# Refining a nanobody against a plasmid stabilization protein

The target, a plasmid stabilization protein from Gammaproteobacteria: MQIEWLGKALNNLEEEISYIANDDPETARVVLQRIHDSLVLLRDNPALGQPGRIHGTRELIVPNTRYLIPYRVKPQIQQIQILRLFHTSRKLPKRW

The starting binder, a 112-residue nanobody numbered sequentially along its chain: EVQLVESGGGLVQAGGSLRLSCVASGINFSRYLNAWYRQPPGNERDWVATIFLSSPLEADSVKGRFTVSRDNAKNTLYLQMNSLEPEDTATYYCWDGDNNIWGQGTLVTVSS

The two are predicted to dock like this:
């Protein structure tokens, strides 16, 4: 299956990585690599995450980070849609 | 065969510029994670720059001087290197994070 980053998820990623990189580009690189490695696993196993808070979604916890990735599997078009990137120390919205 | 081929290296005077290219064959670059690393003579391989989707990220040692970019239509990763210094002398390696594939490297020598 192919990973597709939706617009809001792209914005989340850019904001988080820019925030980290302002202080430490090496840490930003490591976080990006951890996010990427988790998505490689997800591509091979779409059920890797747990059932999400919003119906029809699943949530992937990125190991050794504080990030949570809500996603949706669209088997008919062979896509896994990345819906958001959340930092787990923040209050997560009930709808997004 | 799947491979990454770097080009554009060579001998350049301090203060000069070079543009490195990395062309993928046998696969397409993903639009996710690609990077440049470099290995100075007798030293470990160091991170230079990363591009994730359309977002570039450069190491502090090259920030403001080097720019990473990717052209998906040409299946090519670029590194624009400006204001080169002798300390930038290294073999530069292209990396595709999605497949964990490395190029064979291109040598950049910066002389005084």
């Amino acid at each position: 299956m192919q990973i597709e980053w939706l617009g809001k998820a792209l914005n989340n990623l850019e904001e988080e990585i820019s925030y980290i990189a302002n202080d430490d580009p090496e840490t930003a690189r490591v976080v990006l690599q951890r996010i990427h490695d988790s998505l490689v696993l997800l591509r091979d196993n779409p059920a890797l995450g747990q059932p999400g808070r919003i119906h029809g979604t699943r949530e992937l916890i990125v190991p050794n980070t504080r990030y949570l990735i809500p996603y949706r599997v669209k088997p008919q078009i062979q896509q896994i849609q990345i819906l958001r990137l959340f930092h787990t120390s923040r209050k997560l919205p009930k709808r997004w | 065969e799947v491979q990454l081929v770097e080009s554009g290296g060579g001998l350049v005077q301090a203060g000069g510029s070079l543009r490195l290219s990395c062309v993928a064959s046998g696969i397409n670059f993903s639009r996710y994670l690609n990077a440049w690393y470099r290995q100075p003579p007798g030293n470990e391989r160091d991170w230079v720059a990363t591009i994730f989707l359309s977002s570039p990220l450069e190491a502090d040692s090259v920030k403001g001087r080097f720019t990473v970019s990717r052209d998906n239509a040409k299946n090519t990763l670029y590194l624009q290197m400006n204001s080169l210094e002798p300390e930038d002398t290294a073999t530069y390696y292209c990396w595709d994070g999605d497949n964990n594939i490395w190029g064979q490297g291109t040598l950049v020598t910066v002389s005084s």

The site combines a target strand carrying E4 and W5 with helices carrying L13, L32, H36 and their neighbours. From the binder's CDR2, F52 packs against target W5, L13, L32 and H36, L53 against W5, and L57 against P25, A28 and R29. In CDR1, R31 forms a salt bridge with target E4, and L33 rests on Q33 and H36. CDR3 residue D98 hydrogen-bonds to target H36, while framework W47 and D60 lie against the region around target P25.

All structures and effects here come from computational prediction and may not reflect real binding.

## 1. S55->I and E58->Y

The binder bearing these CDR2 mutations is predicted to engage the target far more tightly than the starting design. Binder S55 only grazes target E14, whereas isoleucine packs against both L13 and E14. Position 58 merely brushes target P25 before and after. The added hydrophobic packing is the likelier cause, though the mutations are not separated. Both enter the baseline, the best design so far.

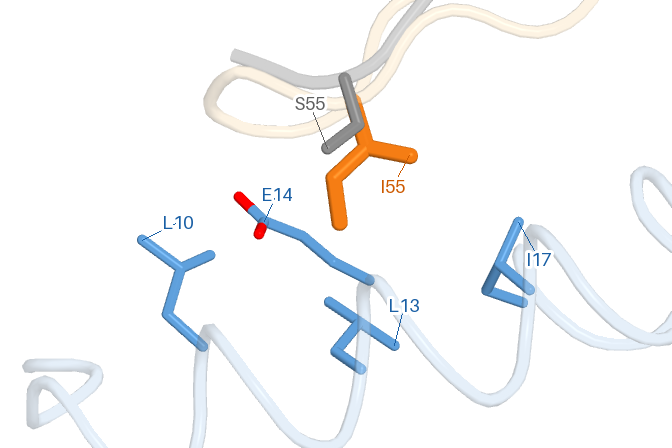
S55->I beside target L10, L13, E14 and I17, with the old side chain gray, the new one orange and target residues blue. Throughout, dashed lines are the polar contacts of just the one model drawn; the text follows the consensus of the predictions, so the two can differ.

## 2. I55->T and G97->L

After these mutations, the model expects a large loss in affinity, and it cannot place the binder reliably. Threonine offers less nonpolar surface than I55 for target L13 and E14. In CDR3, leucine adds bulk where glycine just reaches target H36. Either could be responsible, and the baseline stands.

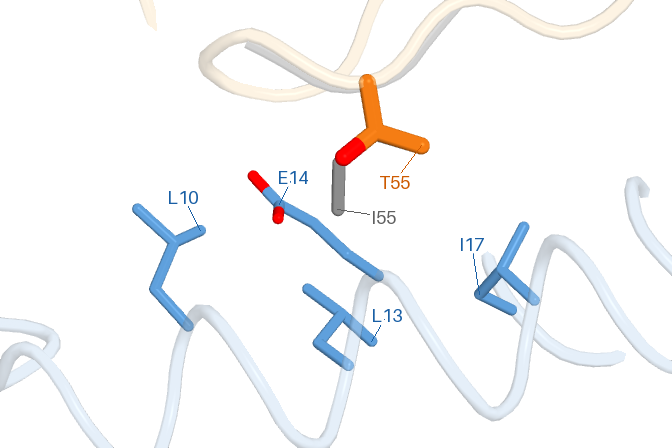
I55->T laid onto the earlier design's pose, near target L10, L13, E14 and I17.

## 3. F52->G and I55->K

Under this pair, predicted affinity falls sharply, again without a trustworthy binding geometry. Glycine removes the ring spanning target W5, L13, L32 and H36, and lysine puts a charge where isoleucine packs on target L13. Weakening two parts of one hydrophobic patch probably costs too much. Neither is kept.

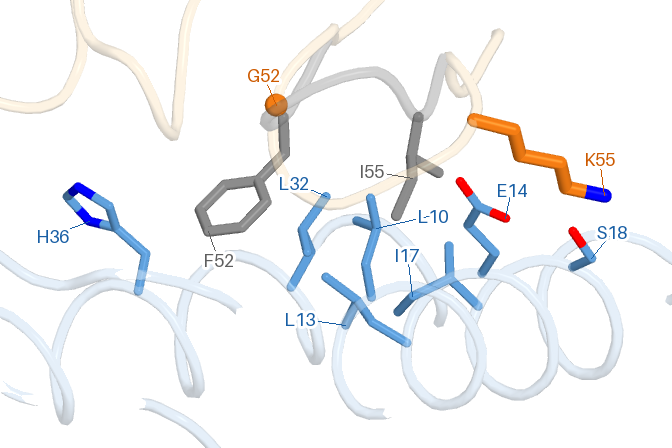
F52->G and I55->K laid onto the earlier design's pose, near target L13, E14, L32 and H36.

## 4. L33->T and I55->W

This candidate is modelled to bind far less tightly than the baseline, and its placement is uncertain. Threonine shortens the CDR1 side chain resting on target H36, while tryptophan may be too large for the space beside target L13 and E14. Without dependable contacts, both explanations remain guesses. The baseline is unchanged.

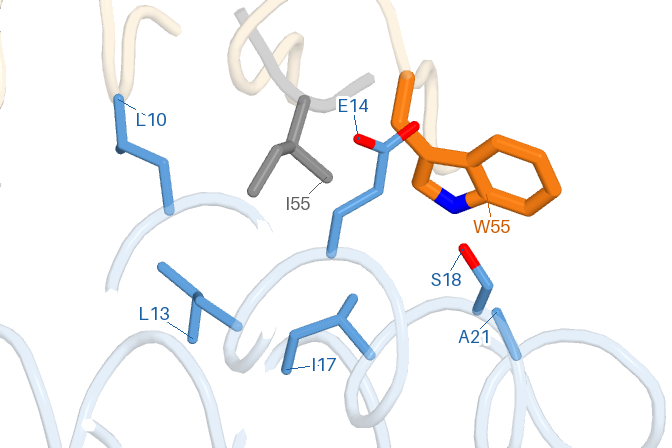
I55->W near target L10, L13, E14 and I17.

## 5. L33->S and Y58->L

With these mutations, the binder is expected to lose affinity. Serine gives up the packing of L33 on target H36 and finds no lasting contact, while position 58 stays marginal at target P25. Binder Y32 now packs on H36, and the R31 salt bridge to target E4, absent in the baseline, returns. These apparently fail to compensate, and the pair is dropped.

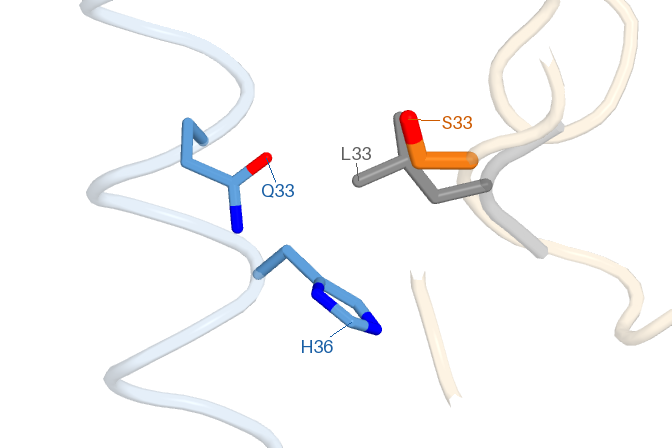
L33->S beside target Q33 and H36.

## 6. F52->N and S54->K

Computed affinity drops steeply. Small, polar asparagine keeps only target L32 among the partners of F52. Lysine at 54 might seem suited to target E14, but it scarcely reaches the residue to which serine hydrogen-bonds. Binder D98 also loses its hydrogen bond to target H36. The baseline stays.

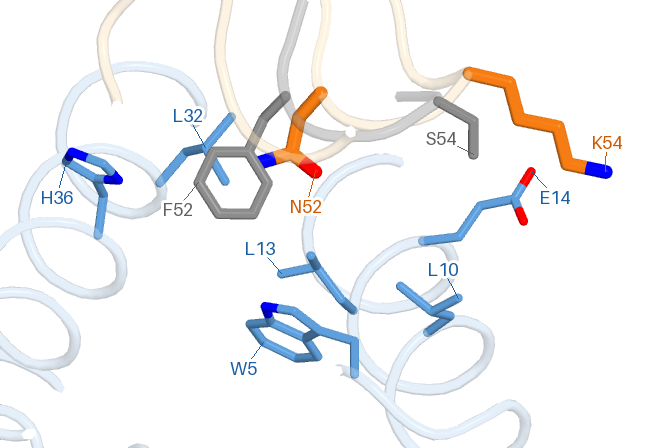
F52->N and S54->K among target W5, L13, E14, L32 and H36.

## 7. L33->Q and W95->I

The binder carrying these mutations is predicted to hold the target much more weakly. Glutamine trades packing on target H36 for a hydrogen bond to target Q33, and isoleucine loses the light touch of CDR3 residue W95 on Q33. Binder F52 also leaves target W5. Although binder R31 gains target E4 and Y32 gains H36, the lost packing seems to matter more. Both mutations are discarded.

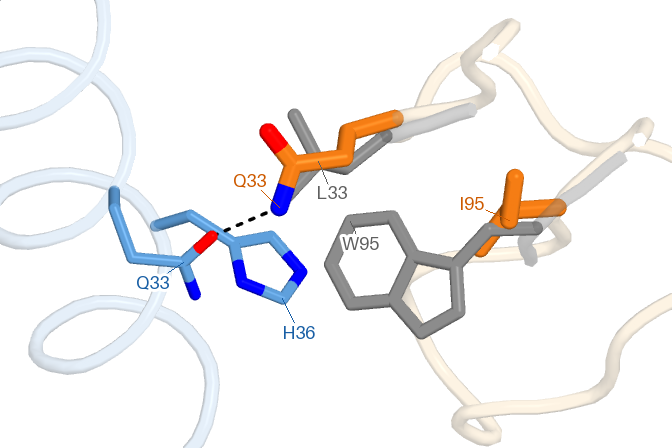
L33->Q and W95->I beside target Q33 and H36.

## 8. F52->Y and L57->Y

Here the prediction is a loss in affinity relative to the baseline. Y52 keeps all the phenylalanine's partners and adds a hydrogen bond to target H36. Y57, however, exchanges target A28 and R29 for L32 while keeping I17, and binder I55 loses target L13. The larger ring at 57 may disturb the loop, though the hydroxyl at 52 could also carry a cost. Neither goes forward.

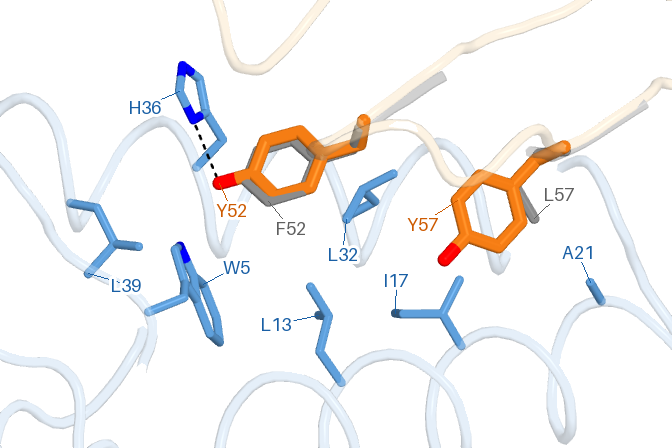
F52->Y and L57->Y among target W5, L13, I17, L32 and H36.

## 9. F52->H and L53->A

Predicted affinity goes down substantially. Histidine still packs on target W5, L13 and L32 but misses H36. Alanine gives up the packing of L53 on target W5 and L10, only skimming L10 and E14. A more polar ring beside a shortened neighbour probably covers this hydrophobic surface poorly, even though binder L33 gains target L32. The baseline holds.

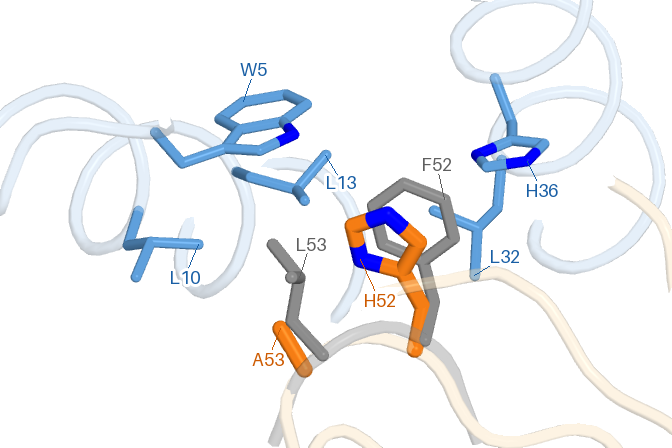
F52->H and L53->A near target W5, L10, L13, L32 and H36.

## 10. F52->I and L53->I

This candidate is expected to engage the target far less tightly, and it binds in a shifted position. I52 keeps target L13 and L32 but loses W5 and H36, while I53 trades W5 for E14. Binder Y32 moves onto W5, but W47 leaves target P25 and I55 leaves L13. Both replacements are hydrophobic, which suggests that shape matters too. They are set aside.

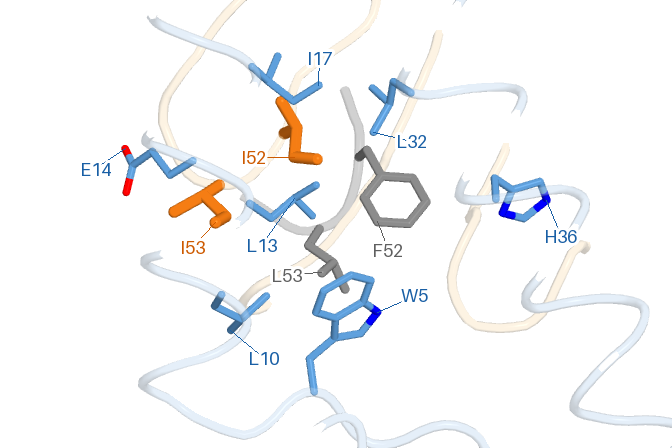
F52->I and L53->I among target W5, L10, L13, E14, L32 and H36.

## 11. F52->A and L57->E

These mutations bring a large computed loss in affinity and no reliable model of the complex. Alanine removes the central ring. Glutamate could in principle pair with target R29, but it replaces a leucine that also covers nonpolar I17 and A28. Either loss of packing could explain the result, and the baseline remains.

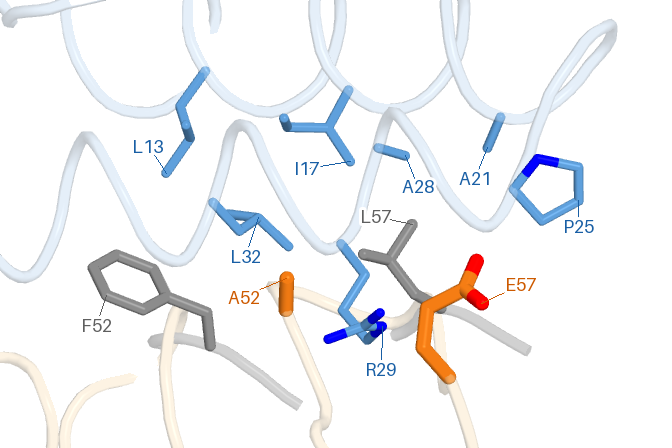
F52->A and L57->E near target L13, I17, A28, R29 and L32.

## 12. S30->A and G97->S

Under this pair, predicted affinity goes up. CDR1 position 30 makes no stable contact with either side chain. At 97, where glycine only grazes target H36, serine hydrogen-bonds to target Q33. Binder L33 also gains packing on target L32, while Y32 loses a hydrogen bond to the backbone of target I3. A small polar group plausibly suits this spot, although A30 may help indirectly. Both mutations join the baseline.

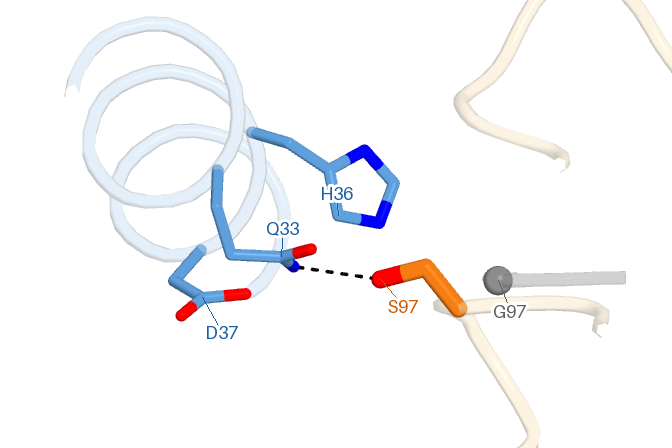
G97->S beside target Q33, H36 and D37.

## 13. W95->T and S97->I

The binder with these CDR3 mutations is predicted to bind far more weakly than the new baseline. W95 now packs on target Q33, a contact threonine cannot keep, and isoleucine removes the S97 hydrogen bond to the same residue. Binder D98 also loses a salt bridge to target R43, and L57 leaves target I17 and L32. Releasing Q33 may loosen the wider interface. Neither is retained.

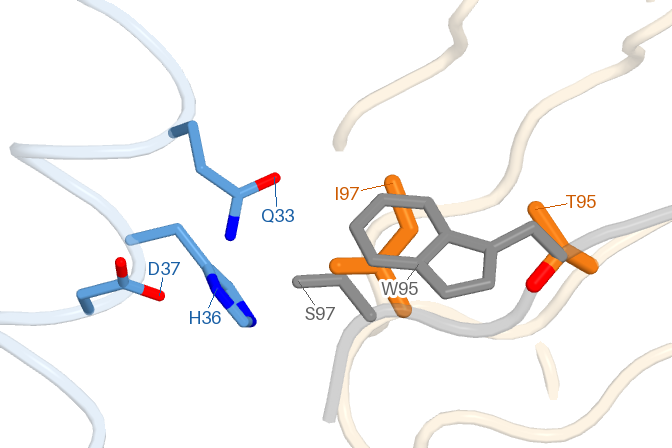
W95->T and S97->I beside target Q33, H36 and D37.

## 14. I55->R and S97->H

After these mutations, affinity is expected to be much lower. Arginine forms a salt bridge with target E14 but abandons L13. Histidine gives up the hydrogen bond to target Q33, instead packing on H36 and D37 and hydrogen-bonding to D37. Binder Y37 also gains a hydrogen bond to target R29. The new polar contacts look attractive, but apparently do not repay those lost. The baseline stands.

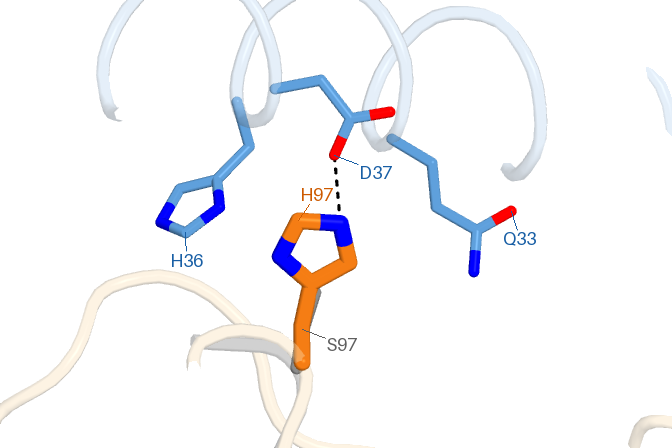
S97->H near target Q33, H36 and D37.

## 15. F52->V and D98->S

Modelled affinity falls a long way, and the binder shifts on the target. Valine, like isoleucine, reaches target L13 and L32 but neither W5 nor H36. At 98, a backbone hydrogen bond replaces the salt bridge with target R43. Binder L33, W47 and L53 lose target Q33, P25 and W5 respectively, consistent with the ring at 52 helping to seat the whole binder. The pair is dropped.

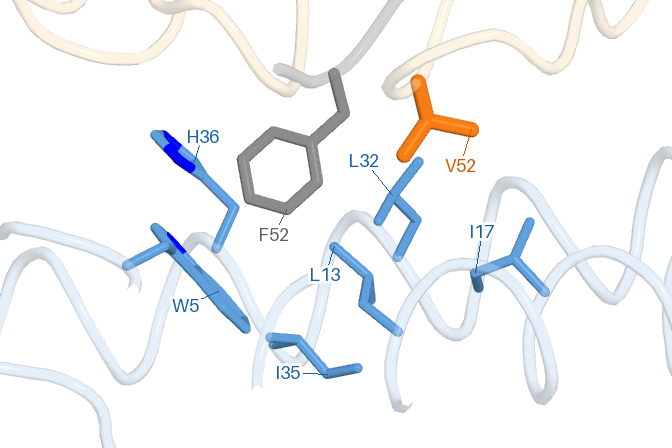
F52->V among target W5, L13, I17, L32 and H36.

## 16. Y32->N and P56->K

The binder bearing these mutations is predicted to engage the target more tightly than the baseline. Asparagine gives up the packing of Y32 on target H36, and binder D98 now packs there, while L57 loses target L32. Neither N32 nor K56 holds a persistent target contact, and P56 had none either. The contacts do not explain the gain, which may come from loop conformation. Both are carried forward.

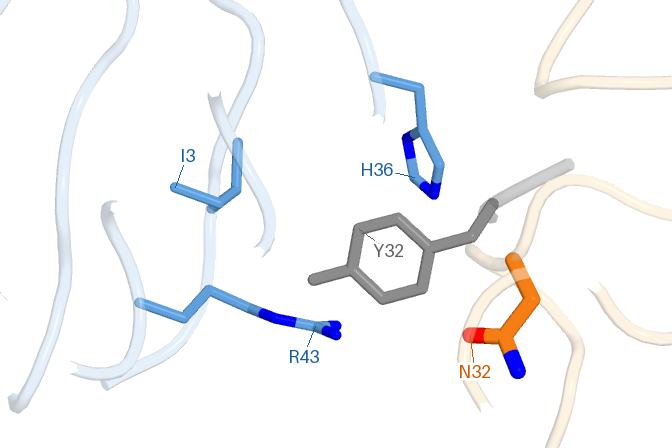
Y32->N near target I3, H36 and R43.

## 17. L33->P and L53->V

With this pair, the binder is computed to lose affinity. Proline keeps target H36 but loses L32 and Q33, and valine keeps target L10 but loses W5. Binder F52 and D98 also stop packing on H36, and the S97 hydrogen bond to target Q33 disappears. Both leucines probably need their full reach. The baseline is kept.

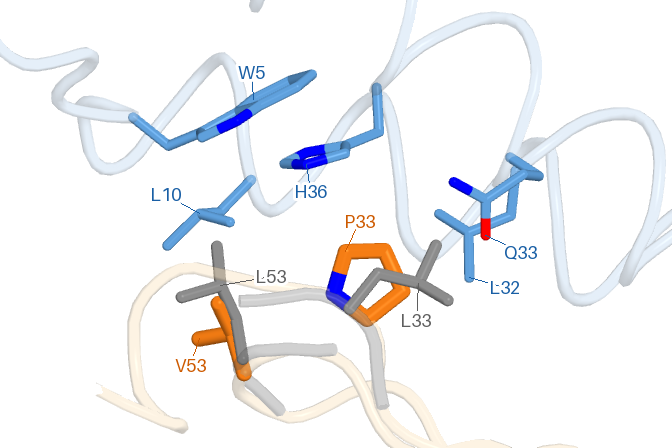
L33->P and L53->V near target W5, L10, L32, Q33 and H36.

## 18. R31->W and I55->K

Predicted affinity goes down. Tryptophan exchanges the salt bridge with target E4 for packing on target V40. Lysine forms a salt bridge with target E14, hydrogen-bonds to S18 and packs on I17, but leaves L13 and L32, and binder S54 loses its hydrogen bond to E14. As with arginine, charge at 55 seems a poor substitute for hydrophobic packing, though W31 may share the cost. Neither is adopted.

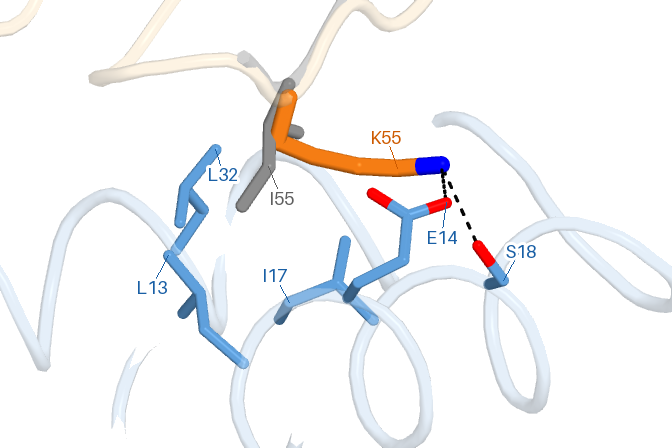
I55->K beside target L13, E14, I17, S18 and L32.

## What this target asks of a binder

The best design is candidate 16, which carries S30->A, Y32->N, S55->I, P56->K, E58->Y and G97->S. It has a confidently modelled interface and is predicted to bind far more tightly than the starting design.

Its sequence: EVQLVESGGGLVQAGGSLRLSCVASGINFARNLNAWYRQPPGNERDWVATIFLSIKLYADSVKGRFTVSRDNAKNTLYLQMNSLEPEDTATYYCWDSDNNIWGQGTLVTVSS

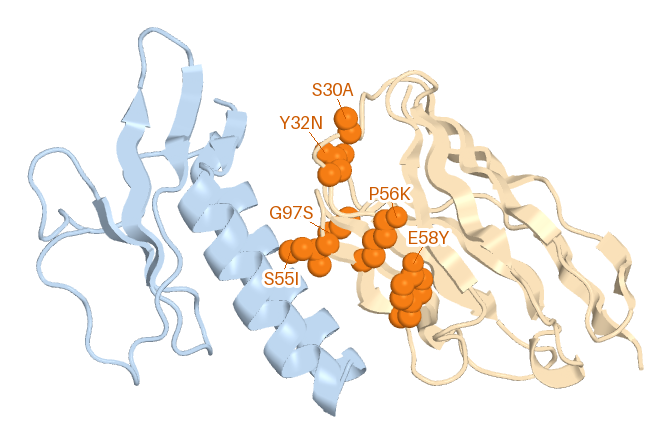
The whole final complex, with the target pale blue, the binder pale orange and side chains that differ from the start as orange spheres.

Because the mutations come in pairs, preferences at individual positions are inferences. The predictions favor a hydrophobic CDR2 centred on F52, which spans target W5, L13, L32 and H36. Around it they favor leucine at 53 for target W5 and L10, isoleucine at 55 for L13 and L32, and leucine at 57 for I17, A28 and R29. Binder L33 extends this packing over target L32, Q33 and H36, and W95 covers Q33. Framework W47, never varied, rests on target P25, E26 and R29.

Around this core, the predictions favor well-placed polar groups: serines at 54 and 97 for target E14 and Q33, arginine at 31 for E4, and aspartate at 98 for H36 and R43. Binder positions 30, 32, 56 and 58 end up with little direct contact, so the evidence for particular side chains there is thin.

The predictions argue against replacing the phenylalanine at 52, shortening the leucines at 33 and 53, removing the tryptophan at 95 or putting bulk at 97. They also disfavor giving up hydrophobic packing at 55 for a salt bridge with target E14.